The target was YcgZ, a two-component-system connector protein from Erwiniaceae, modelled with this sequence: MRNNTAGNPEAVNSSVTRLIMTSTPTQQETLGEIVVEILSAGKTLNRKSLCMSLLARADRASSAEVEQHYQKLIGLLLR

The starting binder was a 118-residue nanobody: QVQLQESGGGLVQAGGSLRLSCAASGTSDGADLTGWYRQAPGKERELVAGIFLSGDSDYADSVKSRFTISRDNAKNTVYLQMNSLKPEDTAVYYCAAVYRALGDRLYWGQGTQVTVSS

Predicted structure:
């Protein structure tokens, strides 16, 4: 069920009929992508590999909003 | 306000070595996480190494075994030792750091040029 309000469709990845979620990915979506990336590369999944991936992604962020998203995830992992 | 200053770049022949420094000012805290990045002409900037406050570190596959990241907490400085340099290592090198006490923000240096001639 779609809850389209003025809430807006900033597209994200990954839904066959996705529609509304057009904004910055959720923390769960980003971490899920990173976990798959690390495991697919045959690397150990741990706090170190997660933070390294986030550092790389923050550098390539397409906007300040996306950069902040990655920075917040790094902060969460460094707790 | 935290400022990061890179130094140690220059011109070097292939096979040579350089040590880059990333000195932090404006804080007495060590960085919880520091990354060294590089950007070659016409390419996207890429992370090459990272180090935690604990000293635990990791590297991009392209520089593993040739580059070593380290830290000197007394000098509030992170280093990148680059050995066996190749022409493809030519880039502007940047450091960036996260300080948990100062929020989630990455602080960036201005970059130092490394040129490796063949």
């Amino acid at each position: 069920m779609r809850n389209n309000t003025a809430g807006n469709p900033e597209a994200v990845n990954s839904s066959v009929t996705r529609l509304i979620m057009t904004s910055t990915p959720t923390q769960q979506e980003t971490l899920g992508e990173i976990v798959v990336e690390i495991l697919s590369a045959g690397k150990t999944l741990n706090r170190k590999s997660l933070c390294m991936s986030l550092l790389a992604r923050a550098d390539r962020a397409s906007s300040a909003e996306v950069e902040q998203h990655y920075q917040k995830l790094i902060g969460l992992l460094l707790r | 306000q935290v400022q990061l200053q890179e130094s140690g770049g220059g011109l070097v022949q292939a096979g040579g070595s350089l040590r880059l420094s990333c000195a932090a000012s404006g804080t007495s805290d060590g960085a919880d996480l520091t990354g060294w990045y590089r950007q070659a002409p016409g390419k996207e900037r890429e992370l090459v190494a990272g180090i935690f406050l604990s000293g635990d570190s990791d590297y991009a596959d392209s520089v593993k075994s040739r580059f070593t990241i380290s830290r000197d907490n007394a000098k509030n400085t992170v280093y990148l030792q680059m050995n066996s340099l190749k022409p493809e290592d030519t880039a502007v090198y940047y450091c960036a750091a996260v300080y948990r006490a100062l929020g989630d923000r990455l602080y960036w240096g201005q970059g130092t040029q490394v040129t490796v001639s063949s």

Numbering runs sequentially along each chain and follows no antibody scheme. All structures and binding outcomes here were computed, and none was measured.

The site was a mostly helical surface. Its hydrophobic middle, formed by target Cys51, Met52, Leu55, Ile74 and Leu78, was bordered by the polar Lys48, Asp59, Gln71, Lys72 and Arg79. The binder's CDR2 loop lay near target Lys48, its CDR1 reached target Leu55, and its CDR3 ran along the target from Gln71 to Arg79. The binder's framework residues Tyr37, Arg45, Leu47 and Trp108 covered the target from Met52 to Asp59. In each step, a script mutated the best design so far, called the template.

## Step 1: D104Q, L106T

When D104Q and L106T were applied to CDR3, predicted binding went down sharply. Binder Asp104 had rested against target Gln71 and Lys72, and binder Leu106 against the same glutamine. The mutations removed a negative charge beside a lysine and shortened a hydrophobic side chain. Either could have mattered, but the variant had no reliable placement from which to read new contacts.

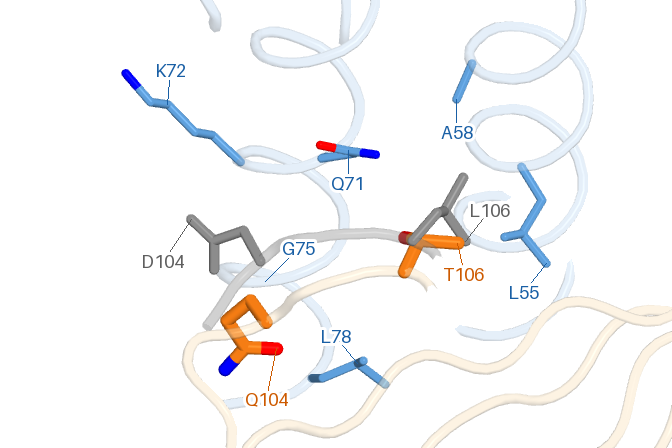
D104Q and L106T near target Gln71 and Lys72, with old side chains in gray, new ones in orange and target residues in blue. These views use one predicted model apiece and draw its polar contacts as dashes; only those that persist from model to model count as bonds in the text.

## Step 2: G50P, F52V, L106G

G50P and F52V in CDR2, with L106G in CDR3, made modelled binding far weaker. Binder Phe52 had covered target Lys48, Cys51 and Leu78, while binder Gly50 only grazed target Met52. Proline restricts the backbone, and glycine at 106 leaves no side chain to meet target Gln71. No dependable complex emerged, and the loss could not be assigned to one mutation.

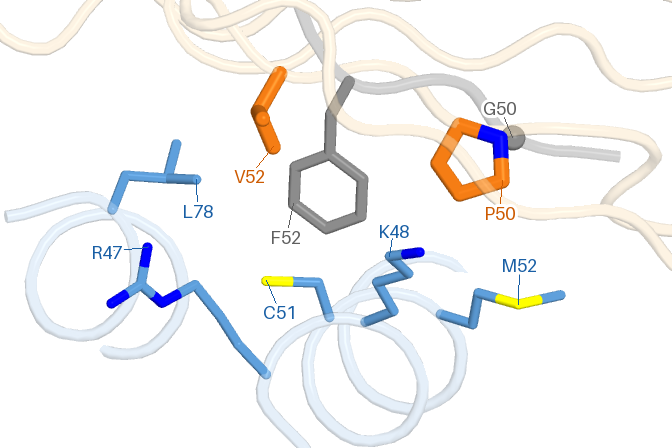
F52V and G50P beside target Lys48, Cys51, Met52 and Leu78.

## Step 3: D32V, R105Y, L106N

The D32V, R105Y, L106N variant was predicted to lose much of its affinity. Binder Asp32 in CDR1 and Arg105 in CDR3 had only brushed target Leu78 and Gln71, respectively. Binder Leu106 had made the firmer contact, so turning it into a polar asparagine was a plausible cost, though the variant's position on the target was too uncertain to check.

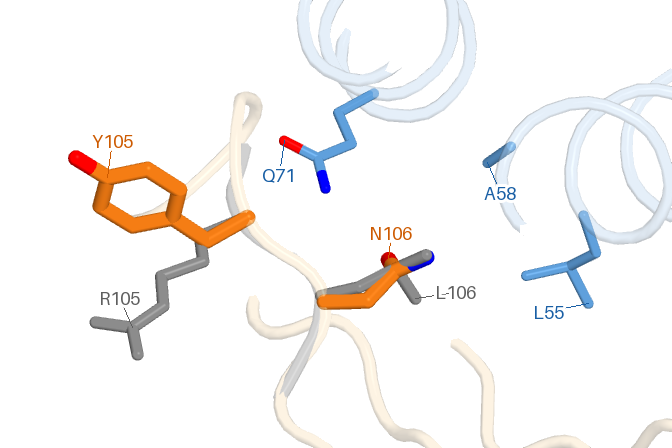
L106N and R105Y, laid onto the template's pose, near target Leu55, Ala58 and Gln71.

## Step 4: D32I, F52W, D104S

In silico, D32I, F52W and D104S, one in each CDR, lowered affinity greatly. Tryptophan would need more room than binder Phe52 had occupied between target Lys48 and Leu78, and serine removed the charge near target Lys72. Isoleucine made a marginal contact position hydrophobic. Without a trustworthy bound structure, these remained only possible causes.

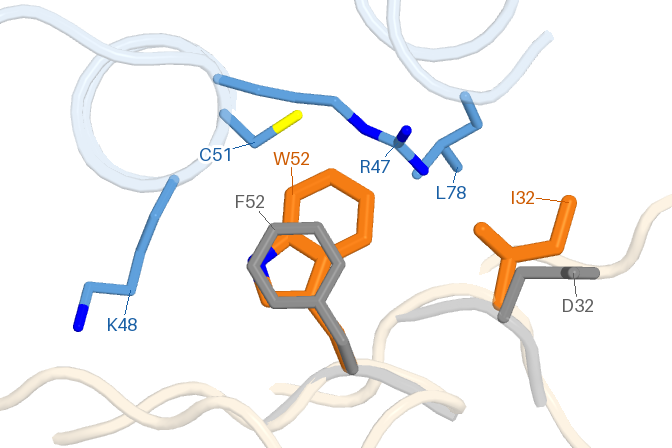
F52W and D32I, overlaid on the template's pose, near target Lys48, Cys51 and Leu78.

## Step 5: F52Y, D56T, S57N

With F52Y, D56T and S57N in CDR2, computed binding fell steeply. All three binder positions had engaged target Lys48: Phe52 by packing, Asp56 through a salt bridge and Ser57 through a backbone hydrogen bond. Neutral threonine cannot keep a salt bridge, which may help explain why the variant found no convincing fit.

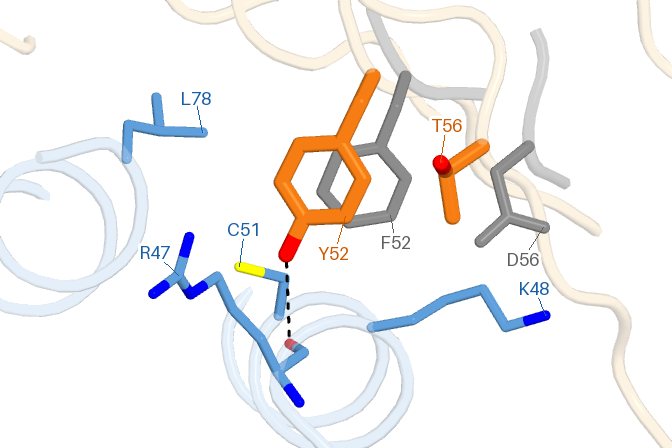
F52Y and D56T around target Arg47, Lys48, Cys51 and Leu78.

## Step 6: G35L, G50S, R100Q

G35L, G50S and R100Q made predicted binding much weaker. Binder Leu35 in CDR1 and Ser50 in CDR2 now pressed on target Leu55 and Met52, respectively, which the glycines had hardly reached. In CDR3, Gln100 kept the arginine's contact with target Arg79 but lost Leu78.

The neighbours changed too. Binder Tyr37 lost its hydrogen bond to the target Leu55 backbone and its packing against Asp59, and binder Leu33 moved from target Leu55 to Leu78. Binder Asp58 gained a salt bridge to target Lys48. Filling the space beside the glycines may have displaced better contacts than it added.

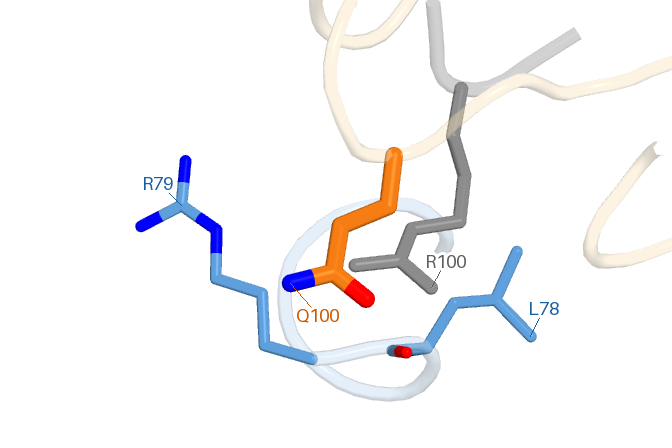
R100Q beside target Leu78 and Arg79.

## Step 7: S54D, R105T, L106M

The S54D, R105T, L106M variant gained predicted affinity and became the template. Binder Asp54 in CDR2, like the serine before it, had no lasting target contact. In CDR3, Thr105 still skimmed target Gln71, and Met106 lay against it as leucine had. The binder became more negative, which might suit a site edged with lysines and arginines, but the contacts themselves did not explain the gain.

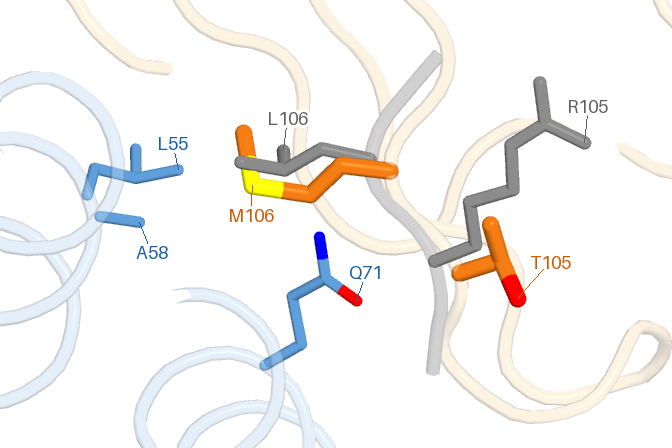
L106M and R105T near target Leu55, Ala58 and Gln71.

## Step 8: L33V, G50Y, R100F

In silico, L33V, G50Y and R100F cut affinity severely. Binder Leu33 in CDR1 had sat against target Cys51 and Leu55. Binder Arg100 had lain along target Leu78 and Arg79, hydrogen-bonding to the Leu78 backbone. Valine has less reach, a phenylalanine side chain cannot make that bond, and tyrosine might crowd target Met52. The variant could not be placed with confidence.

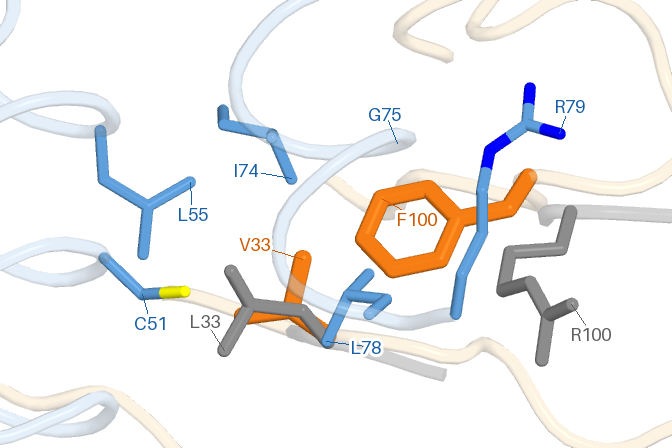
R100F and L33V, superimposed on the template's pose, near target Cys51, Leu55, Leu78 and Arg79.

## Step 9: F52D, S57Y, D58W

When CDR2 received F52D, S57Y and D58W, expected binding dropped a long way. Aspartate put a charge where binder Phe52 had met the nonpolar target Cys51 and Leu78. Large rings replaced binder Ser57 and Asp58, both close against target Lys48, with the latter also touching target Met52. Charge burial and crowding were reasonable suspects, although no well-defined complex was available to show either.

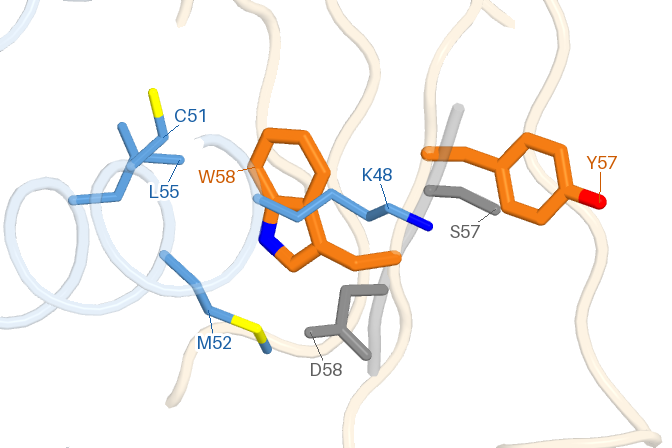
D58W and S57Y beside target Lys48, Cys51, Met52 and Leu55.

## Step 10: S28G, V98F

S28G and V98F made predicted binding stronger, and both were carried forward. In CDR3, binder Val98 had reached only target Ile74, whereas Phe98 spread across target Gln71, Ile74, Gly75 and Leu78. A glycine in a helix leaves a shallow hollow that can suit a flat ring. Binder Phe52 also picked up target Met52, and binder Met106 reached target Leu55. Position 28 in CDR1 made no steady contact either way, so V98F was the likelier cause, though it was not tested alone.

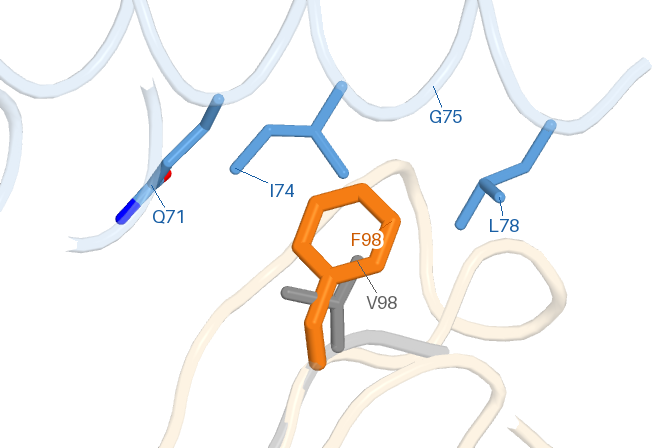
V98F against target Gln71, Ile74, Gly75 and Leu78.

## Step 11: F98W, G103Q

The F98W, G103Q variant was computed to lose affinity. Binder Trp98 covered the same patch as phenylalanine and added a hydrogen bond to the target Gln71 backbone, while binder Leu33 gained target Ile74. However, binder Arg100 lost its packing against target Arg79, and Gln103 in CDR3 gave up the glycine's faint touch on target Lys72. The larger side chains may have shifted the loop at a cost the new bond did not repay.

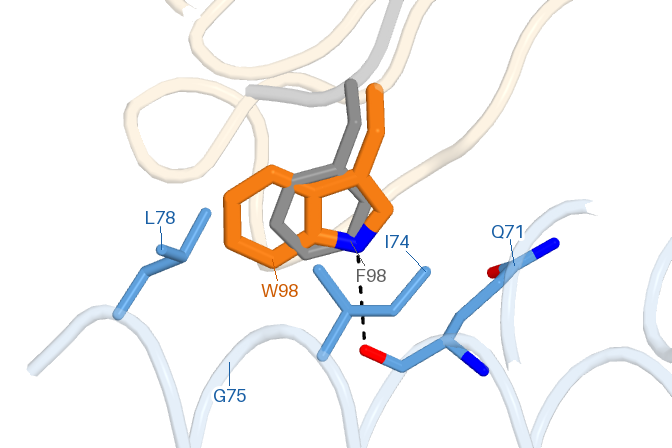
F98W against target Gln71, Ile74, Gly75 and Leu78.

## Step 12: D29L, G30N

In silico, D29L and G30N left affinity about the same, and the template was retained. Neither CDR1 position held on to the target before or after mutation, which probably explains the tolerance. Binder Arg100 gained a hydrogen bond to the target Leu78 backbone, without evident benefit.

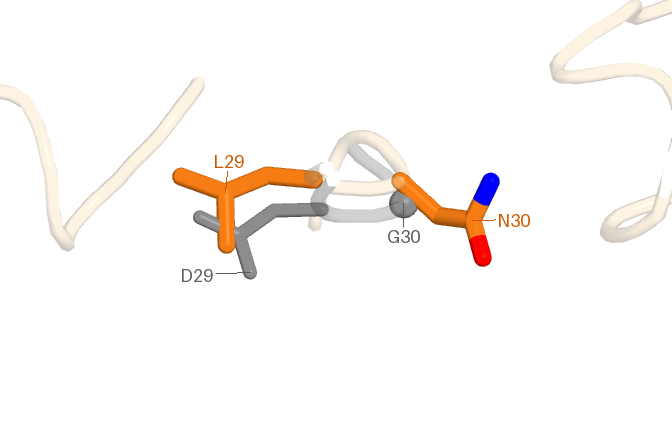
D29L and G30N, with no target residue close enough to be drawn.

## Step 13: R100F, D104W

With R100F and D104W in CDR3, modelled binding went down heavily. Binder Arg100 had stretched over target Gly75, Leu78 and Arg79 and hydrogen-bonded to the Gly75 backbone. Its replacement kept only target Arg79. Binder Trp104 settled on target Gly75, which the aspartate had scarcely touched, and binder Asp54 gained a salt bridge to target Arg47, while binder Phe52 lost target Met52. The binder arginine's reach and hydrogen bond seemed to be worth more than relief from the like charge of target Arg79.

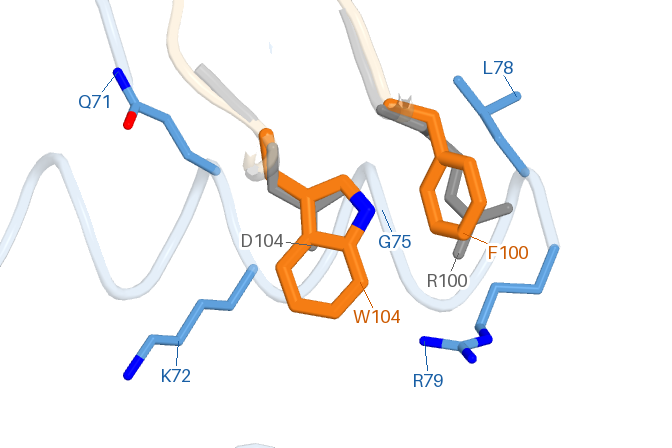
R100F and D104W near target Lys72, Gly75, Leu78 and Arg79.

## Step 14: L33V, F98T, R100S

L33V, F98T and R100S made computed binding far weaker. Each shortened a binder side chain in the interface: Leu33 on target Leu55, and Phe98 and Arg100 along the target from Gln71 to Arg79. No credible bound arrangement remained, plausibly because so much packing surface was removed at once.

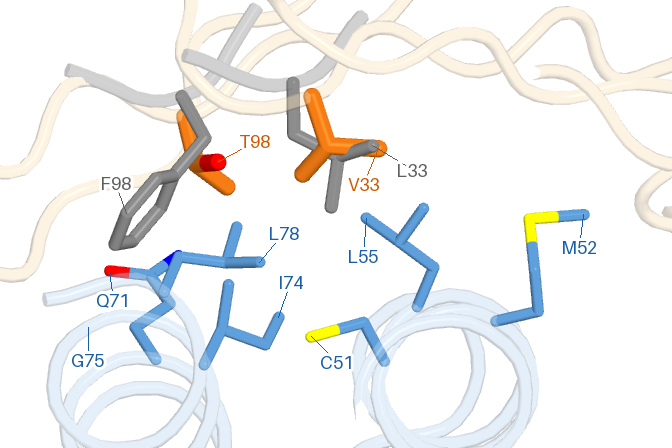
L33V and F98T near target Leu55, Gln71, Ile74 and Leu78.

## Step 15: I51N, F98I, R100L

The I51N, F98I, R100L variant suffered a large predicted loss of affinity. Binder Ile98 reached only target Ile74, as valine once had. Binder Leu100 kept target Gly75 and Leu78 but lost Arg79 and the backbone hydrogen bond. Hydrophobicity alone appeared insufficient at these positions.

Position 51 in CDR2 stayed out of the interface, yet contacts with target Lys48 were rearranged. Binder Ser57 lost its hydrogen bond and Asp58 its packing, while binder Asp54 gained a salt bridge and Asp56 gained packing.

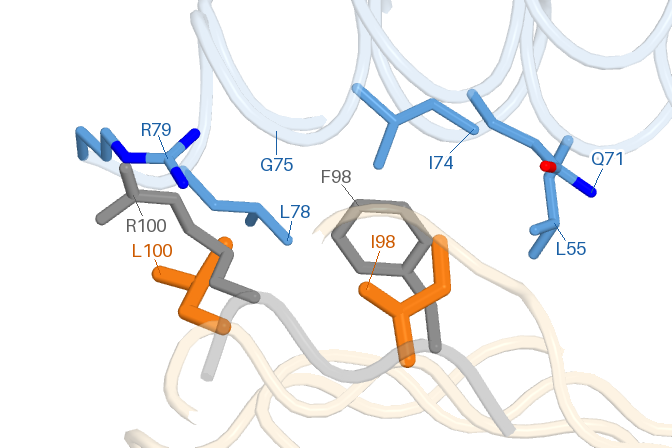
R100L and F98I near target Ile74, Gly75, Leu78 and Arg79.

## Step 16: G30N, F52V, M106L

In silico, G30N, F52V and M106L raised affinity, giving a new template. Binder Val52 gave up the ring's packing against target Lys48, Cys51, Met52 and Leu78, and only grazed target Arg47 and Leu78. The restored binder Leu106 kept target Gln71 but lost Leu55, and binder Asn30 had no steady contact.

Binder Leu33 gained target Ile74, so a smaller residue at 52 may have let the surfaces settle differently, but the contacts did not fully account for the gain. F52V had also been part of the large loss in step 2, a reminder that a group's outcome says little about any one member.

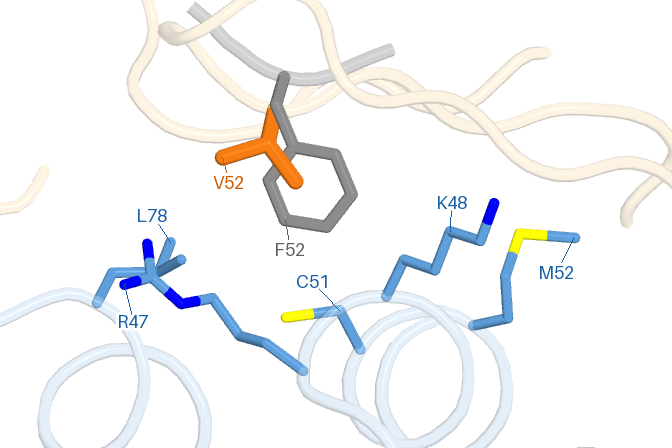
F52V near target Arg47, Lys48, Cys51, Met52 and Leu78.

## The resulting design

The best design overall came from step 16: QVQLQESGGGLVQAGGSLRLSCAASGTGDNADLTGWYRQAPGKERELVAGIVLDGDSDYADSVKSRFTISRDNAKNTVYLQMNSLKPEDTAVYYCAAFYRALGDTLYWGQGTQVTVSS

It carried S28G, G30N, F52V, S54D, V98F and R105T. It was predicted to bind far better than the starting nanobody, and its interface was modelled with confidence.

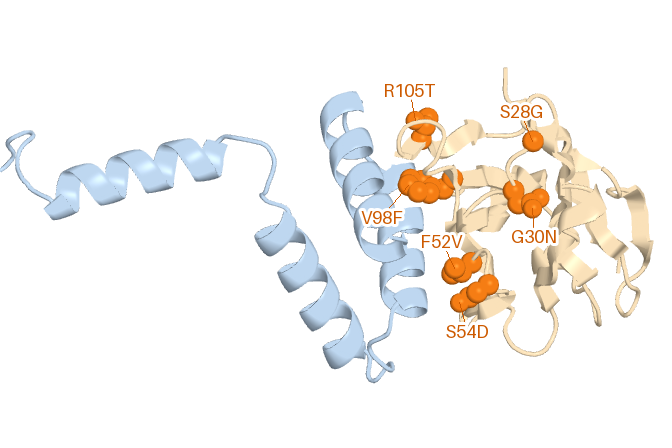
The final complex, with the target in pale blue, the binder in pale orange and side chains that differ from the start as orange spheres.

## What the predictions favored

At the hydrophobic middle of the site, the predictions favored phenylalanine at binder position 98, lying across target Gln71, Ile74, Gly75 and Leu78. Designs with smaller residues or tryptophan there fared worse. Binder Leu33 covered target Cys51, Leu55, Ile74 and Leu78, and binder Arg100 combined long-chain packing with a hydrogen bond to the target backbone. Leucine or methionine suited binder position 106 beside target Gln71, while binder position 52 did not need a ring.

At the rim, the favored design matched the target's charges: binder Asp56 with target Lys48, binder Asp104 with target Lys72, and binder Arg45 with target Asp59. Binder Asp58 and the Ser57 backbone also held target Lys48. The framework's Tyr37, Leu47 and Trp108 supplied aromatic and aliphatic packing, though they were never varied.

The predictions argued against replacing binder Arg100, shortening Leu33, removing the acids at 56 and 104, making 106 small or polar, or adding bulk at Gly35 and Gly50. Because every step combined mutations, these preferences were inferences about single positions drawn from changes made together.